Notes on an antibody Fv against an Rv0428c-like SH3 domain protein

The target is the histone acetyltransferase Rv0428c-like SH3 domain-containing protein from Actinomycetes.

Target sequence: MNQALARLAGLPLGTRVVVRYRIPGGSTDALGELAARDALSCTVATRTGEVVVALADVQLAKEVPPPPPRRDRRII

Starting Fv, with heavy (HC) and light (LC) chains each numbered sequentially: VH: QVQLQQSGDDLVKPGASVKLSCKASGYTSPNPYIDWIKQRPGQGLEWIGRIKLSNGKTYYNEIFKGKATLTVDISSSTAYIQLSSLSSEDSAVYFCARQGIHDYGMAYWGQGTSVTVSS VL: DIQMTQSPASLSASVGETVTITCRTSGDVRNDVAWYQQKQGKSPQLLVYNAQIEGDGVPSRFSGSGSVTQYTLKISSLQPEDFGNYYCQHLDSLPWTFGGGTKVEIK

Computed backbone of the complex, before any changes:
């Protein structure tokens, strides 16, 4: 079990995480709350939507502190 | 793999116009913008504006309105910047850049195109 | 428009030292801050995004922190290849703006 998978298994759901994973032609990140996980995948709720990441594709995972609460501003 | 290929450097006369290109290739993200950034010799970075590769929608930094015009050839995923009424202040390296897939910082940068305005 | 005030404008340090670079923002940018390294004649390279997340392949000696209106890039155990210019940028609302830059020189 690689280091990233061990971290994902240990984190509570709702924890803010960054997960770096393989895609065709490179790697990318999903940053957001860990919404779900199972034996084969995890789900990260990013600002652009939920991302389901196959654990076989995970290269890096870590906890990220939550951002400060947003002020009352319109979201574009 | 994401790549941004920019057109070659230009030497131009004051008062002329120049059009630079930035061809995007590789993974297509939900956020398909190309951003343009200016850097004068020995100076910092200035954001010019951005254009959506899928439909040509533009947003400009106010200080570049009237100077820069952003366009796109959607079929070739090529963004363009046209700089008009060139003066010595327009001599700079112009970069195109792209955010990461999920709206992260400018993760991908072209190699830059140097524009030199001389009499 | 959000202004990014970056300090110091330049610094010199020895290999192995820890240095910090600070950006103050004129408004709350909600941690949507990126840091870039630019070596002379090259394109900027992303080091940190969302104030604290290192980009792919970035050495762990680079770390970001901060919130609201003050953000910091730390370079621990400075290496010879770390000299160059460093820029902060916010991506909270248009227009994006960059800090004025910090030139890091190795003694």
């Amino acid at each position: 079990m690689n280091q990233a998978l061990a971290r994902l298994a240990g984190l509570p759901l709702g924890t803010r995480v960054v997960v770096r994973y393989r895609i065709p032609g490179g790697s990318t990140d999903a940053l957001g709350e860990l919404a779900a996980r199972d034996a084969l995948s995890c789900t990260v709720a990013t600002r652009t939507g939920e991302v389901v990441v196959a654990l076989a594709d995970v290269q890096l995972a870590k906890e990220v502190p939550p951002p400060p609460p947003r002020r009352d501003r319109r979201i574009i | 793999q994401v790549q941004l290929q920019q057109s070659g450097d230009d030497l131009v006369k004051p008062g002329a116009s120049v059009k630079l290109s930035c061809k995007a290739s590789g993974y297509t993200s939900p956020n398909p913008y190309i951003d343009w950034i200016k850097q004068r010799p020995g100076q910092g970075l200035e954001w010019i504006g951005r254009i959506k590769l899928s439909n040509g929608k533009t947003y400009y930094n106010e200080i570049f309105k009237g100077k820069a015009t952003l366009t796109v050839d959607i079929s070739s995923s090529t963004a363009y910047i046209q700089l008009s009424s060139l003066s010595s202040e327009d001599s700079a390296v112009y970069f195109c850049a792209r955010q990461g897939i999920h709206d992260y910082g400018m993760a991908y940068w072209g190699q830059g195109t140097s524009v030199t305005v001389s009499s | 428009d959000i202004q990014m005030t970056q300090s110091p404008a330049s610094l010199s340090a020895s290999v192995g030292e820890t240095v910090t670079i600070t950006c103050r923002t004129s408004g709350d940018v909600r941690n949507d801050v990126a840091w870039y390294q630019q070596k002379q004649g090259k394109s900027p390279q992303l080091l940190v995004y969302n104030a604290q997340i290192e980009g792919d392949g970035v050495p762990s000696r680079f770390s970001g922190s901060g919130s609201v209106t003050q953000y910091t890039l730390k370079i621990s155990s400075l290496q010879p290849e770390d000299f160059g210019n460093y820029y902060c940028q916010h991506l909270d609302s248009l227009p994006w703006t960059f800090g004025g830059g910090t030139k890091v020189e190795i003694k």

All structures and binding effects here are computed, and none has been tested experimentally.

1. Quick pass on HC p.Ile101Asp + LC p.Asp56Phe: predicted to help binding greatly. In CDR-H3, Asp101 hydrogen-bonds to target Thr28, which isoleucine only rested against. In CDR-L2, Phe56 gives up a salt bridge to target Arg20 but lies across Arg20, Ser27, Thr28 and Asp29. A polar partner for threonine and a broad ring beside arginine could each help. Both changes carry forward.

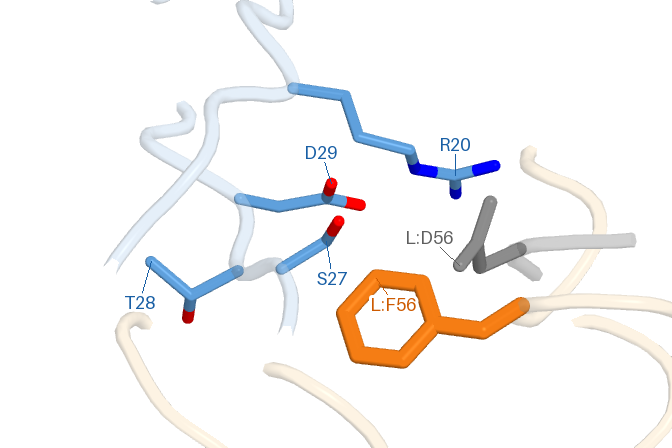
LC p.Asp56Phe beside target Arg20, Ser27, Thr28 and Asp29, with the old side chain gray, the new one orange and target residues blue. Dashes in these pictures mark polar contacts in a single prediction; the text goes by what most predictions agree on, which may be fewer bonds.

2. If the binder undergoes HC p.Asp103Tyr + LC p.Asp32Tyr + LC p.Ile53Val, its complex is expected to form far less readily. The mutant has no reliable placement, so only the old contacts offer clues. HC Asp103 forms a salt bridge with target Arg47, while LC Asp32 has no steady partner. LC Ile53 covers the hydrophobic target residues Val18, Leu31 and Val64, which the shorter valine may reach less well.

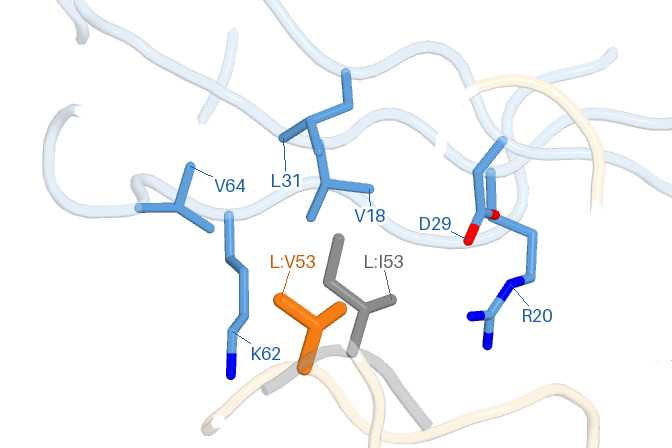
LC p.Ile53Val beside target Val18, Leu31 and Val64.

3. Here's my read on LC p.Asn31Arg + LC p.Tyr49Phe: a large predicted loss in affinity. In the best design so far, LC Asn31 sits against target Pro67, and LC framework Tyr49 hydrogen-bonds to target Asp29. Phenylalanine lacks the hydroxyl for that bond, and arginine may crowd the proline, but the mutant's pose is too uncertain to check.

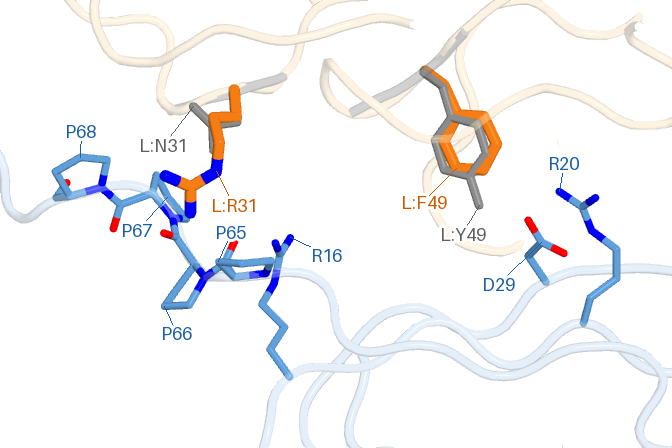
LC p.Asn31Arg + LC p.Tyr49Phe, overlaid on the earlier pose, with target Asp29, Pro67 and Pro68.

4. The HC p.Tyr27Asp + LC p.Tyr49Phe mutant is predicted to bind much less strongly. No dependable complex emerges. HC Tyr27, in CDR-H1, only grazes target Ile23, so suspicion falls again on the missing LC Tyr49 hydroxyl, although neither mutant isolates it.

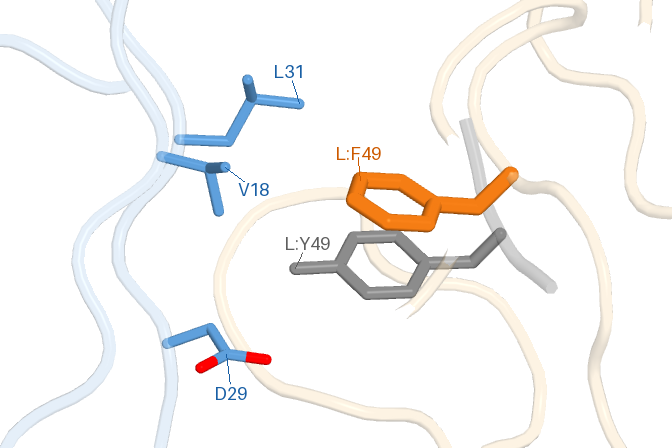
LC p.Tyr49Phe beside target Val18, Asp29 and Leu31.

5. Quick pass on HC p.Gln99Leu + LC p.Phe56Asp: seems to hurt modelled binding. LC Asp56 regains its salt bridge to target Arg20 but does not reach Ser27, Thr28 or Asp29. HC position 99, previously without a steady partner, now just brushes target Arg74. The charge pair may not repay the lost ring coverage in this combination.

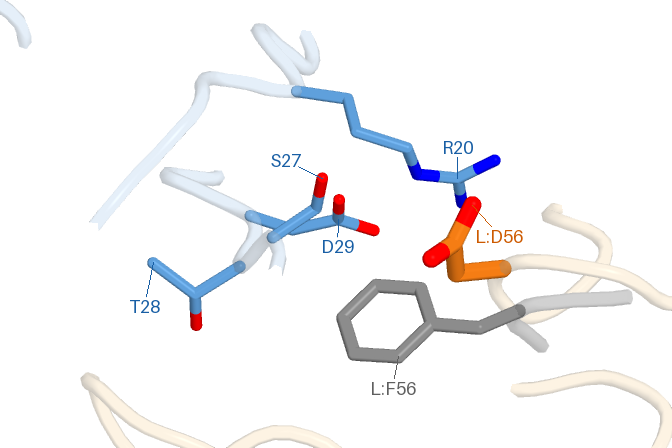
LC p.Phe56Asp beside target Arg20, Ser27, Thr28 and Asp29.

6. With LC p.Glu54Phe + LC p.Gly55Asp, the complex is predicted to form much less readily. Its geometry is unresolved. In CDR-L2, Glu54 makes a backbone hydrogen bond to target Arg20 and a salt bridge to target Lys62, and phenylalanine cannot supply the latter. LC Gly55 hardly meets Arg20, but its flexibility may help shape the loop.

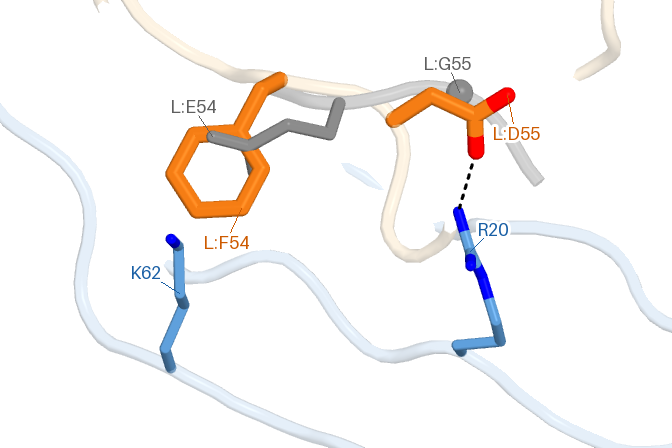
LC p.Glu54Phe + LC p.Gly55Asp beside target Arg20 and Lys62.

7. My read on LC p.Gln52Ala + LC p.Phe56Asp: a large loss in computed affinity. Shortening LC Gln52 removes its contact with target Val64, leaving alanine skimming Lys62. LC Asp56 touches only target Arg20, this time without a salt bridge. Light-chain packing on target Pro67 and Pro68 also recedes, suggesting that a trimmed CDR-L2 loosens the wider fit.

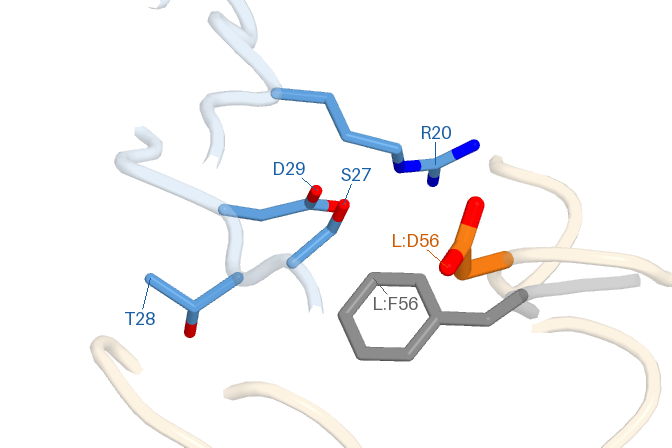
LC p.Phe56Asp with target Arg20 and Ser27 through Asp29.

8. The LC p.Asn31Asp + LC p.Phe56Asp mutant is expected to bind about as strongly as the best design so far. LC Asp31 keeps the contact with target Pro67, while LC Asp56 again reaches only Arg20. New packing may compensate: HC Asp101 on target Thr28, LC Asp28 on target Arg70 and LC Tyr49 on target Asp29. LC Phe56 thus looks dispensable in this setting, but mutant 1 remains the base.

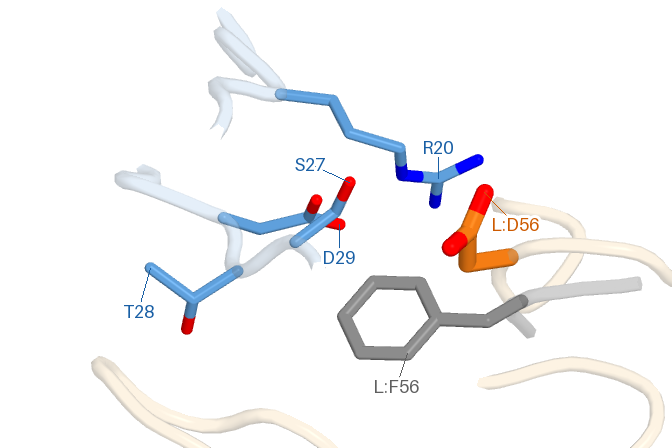
LC p.Phe56Asp near target Arg20, Ser27, Thr28 and Asp29.

9. Quick pass on HC p.His102Leu + LC p.Arg30Lys + LC p.Asn31Asp: predicted to hurt binding badly. The mutant cannot be placed with confidence. HC His102 normally rests on target Ala30 and Thr46. LC Arg30 lies against target Pro67 and Arg70, despite the like charge, and hydrogen-bonds to the Pro68 backbone. Since mutant 8 tolerates LC Asp31, the other changes are likelier causes.

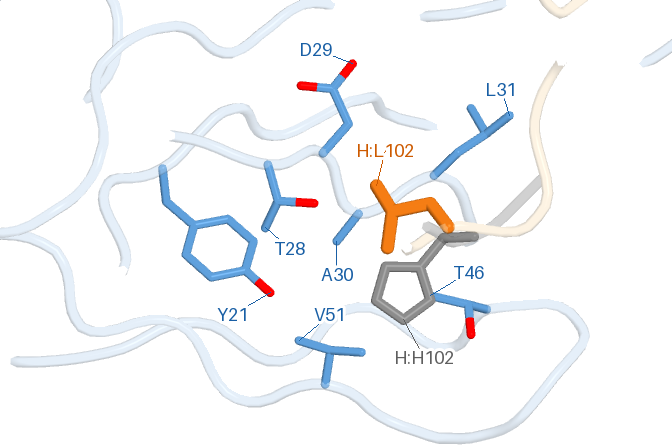
HC p.His102Leu, overlaid on the earlier pose, with target Ala30, Thr46 and Val51.

10. If the binder undergoes LC p.Arg30Lys + LC p.Tyr49Ile, its complex is expected to form far less readily. There is no trustworthy pose to inspect. Lysine keeps the charge but lacks the flat guanidinium group that may suit target Pro67, Pro68 and Arg70. Isoleucine cannot reproduce tyrosine's hydrogen bond to target Asp29.

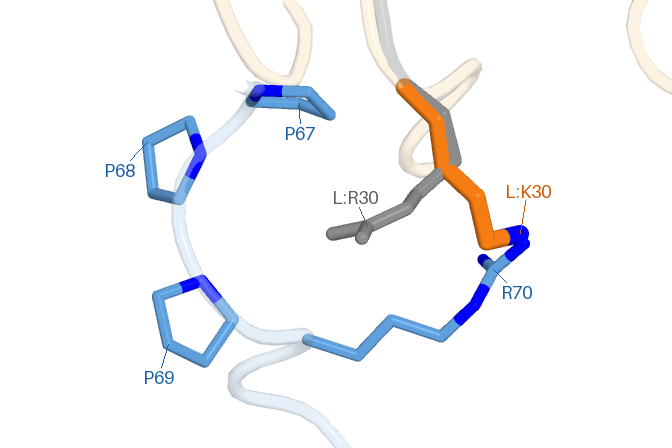
LC p.Arg30Lys, overlaid on the earlier pose, with target Pro67 through Arg70.

11. Here's my read on HC p.Tyr27Phe + HC p.His102Trp: a steep predicted drop in affinity. The change at HC position 27 is conservative and affects only a faint contact with target Ile23. Tryptophan may be too bulky for histidine's place by target Ala30 and Thr46, though no reliable structure confirms a clash.

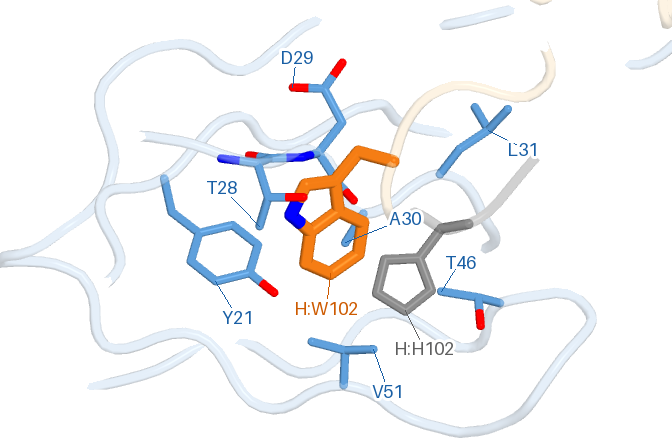
HC p.His102Trp, overlaid on the earlier pose, with target Ala30, Thr46 and Val51.

12. The HC p.Ala107Lys + LC p.Asp92Ser mutant is predicted to bind more strongly. In CDR-H3, Ala107 has no stable contact, whereas the longer lysine hydrogen-bonds to the backbone of target Ser27. In CDR-L3, Ser92 surrenders a salt bridge to target Arg70 and finds no replacement. The new bond plausibly outweighs that loss, though the changes are not separated. Both enter the best design so far.

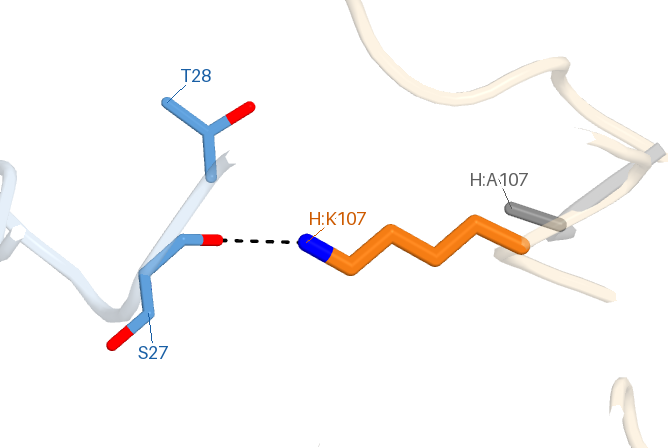
HC p.Ala107Lys beside target Ser27 and Thr28.

13. Quick pass on HC p.Tyr27Phe + HC p.Pro32Leu + HC p.Asp103Phe: seems to help modelled binding. HC Phe27 loses tyrosine's packing on target Ile23 and Pro24, and HC position 32 has no steady contact before or after. HC Phe103 trades the salt bridge with target Arg47 for packing on Asp29. CDR-H3 appears to reseat: HC Asp101 lets go of target Thr28 and hydrogen-bonds through its backbone to Thr48, HC His102 pairs backbone to backbone with target Leu31, and HC Tyr104 moves from target Asp29 to Arg47. That rearrangement may explain the gain. All three changes carry forward.

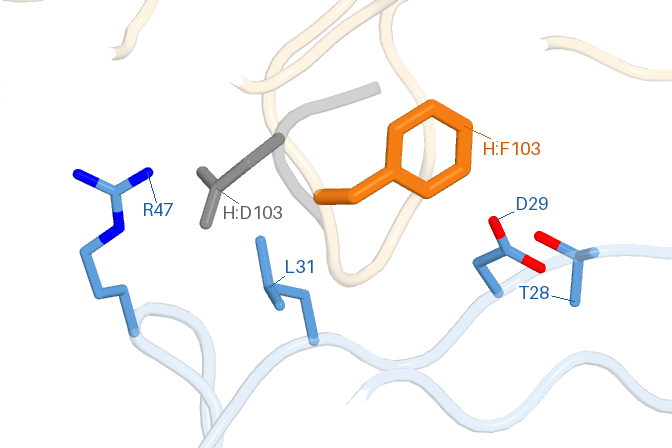
HC p.Asp103Phe beside target Thr28, Asp29, Leu31 and Arg47.

14. With LC p.Tyr49Asn + LC p.Gly55Pro, the complex is predicted to form much less readily. No convincing binding mode appears. Asparagine may be too short to match LC Tyr49's packing and hydrogen bond with target Asp29. In the best design so far, the LC Gly55 backbone hydrogen-bonds to target Arg20, an arrangement rigid proline could disrupt.

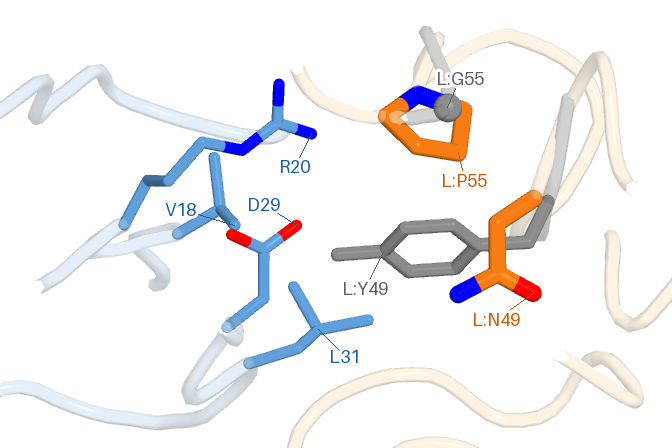
LC p.Tyr49Asn + LC p.Gly55Pro, overlaid on the earlier pose, with target Arg20 and Asp29.

15. My read on LC p.Arg30Leu + LC p.Glu54Trp: a large loss in predicted affinity. LC Leu30 loses arginine's packing and its hydrogen bond to the target Pro68 backbone, merely grazing target Pro68, Arg71 and Arg73. LC Trp54 retains the backbone bond to target Arg20. Losing LC Arg30 therefore seems the likelier cause, even though it removes a like charge near target Arg70.

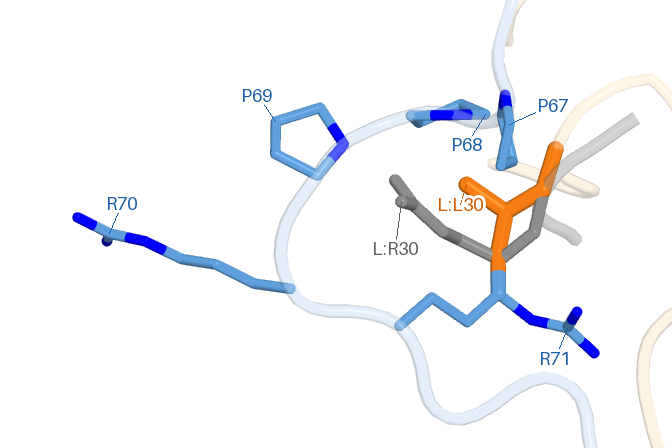
LC p.Arg30Leu beside target Pro67 through Arg71.

The overall best is mutant 13, predicted to bind far better than the start. It carries HC p.Tyr27Phe + HC p.Pro32Leu + HC p.Ile101Asp + HC p.Asp103Phe + HC p.Ala107Lys + LC p.Asp56Phe + LC p.Asp92Ser.

Final sequence: VH: QVQLQQSGDDLVKPGASVKLSCKASGFTSPNLYIDWIKQRPGQGLEWIGRIKLSNGKTYYNEIFKGKATLTVDISSSTAYIQLSSLSSEDSAVYFCARQGDHFYGMKYWGQGTSVTVSS VL: DIQMTQSPASLSASVGETVTITCRTSGDVRNDVAWYQQKQGKSPQLLVYNAQIEGFGVPSRFSGSGSVTQYTLKISSLQPEDFGNYYCQHLSSLPWTFGGGTKVEIK

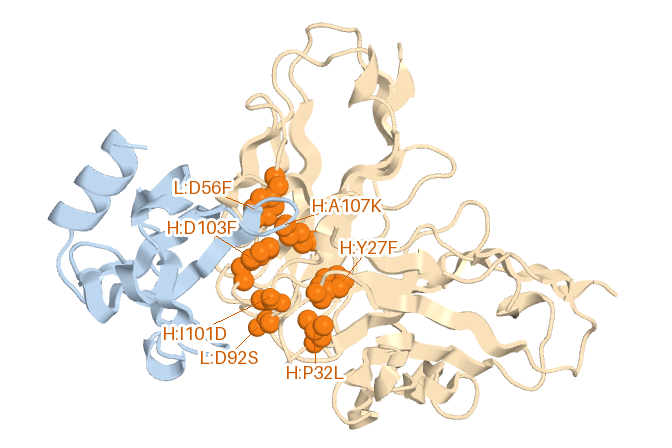
The final complex, with the target pale blue, the binder pale orange and side chains that differ from the start as orange spheres.

The predictions favor a CDR-H3 that engages target Ser27 through Leu31 and Thr46 through Thr48. That means aspartate at HC 101, a compact polar histidine at 102, aromatic rings at 103 and 104, and a long hydrogen-bond donor at 107.

On the light chain, they favor Arg30 against the target's proline-rich loop, Tyr49 offering its hydroxyl to target Asp29, and hydrophobic Ile53 over target Val18, Leu31 and Val64. LC Glu54 and Gly55 present their backbone to target Arg20, and a ring at LC 56 is usually preferred.

Mutants that replace LC Arg30, Tyr49, Glu54 or Gly55, or HC His102, all fare poorly in the predictions, so those changes look best avoided, though none is tested alone. Salt bridges seem more negotiable: every predicted improvement gives one up while gaining packing or hydrogen bonds.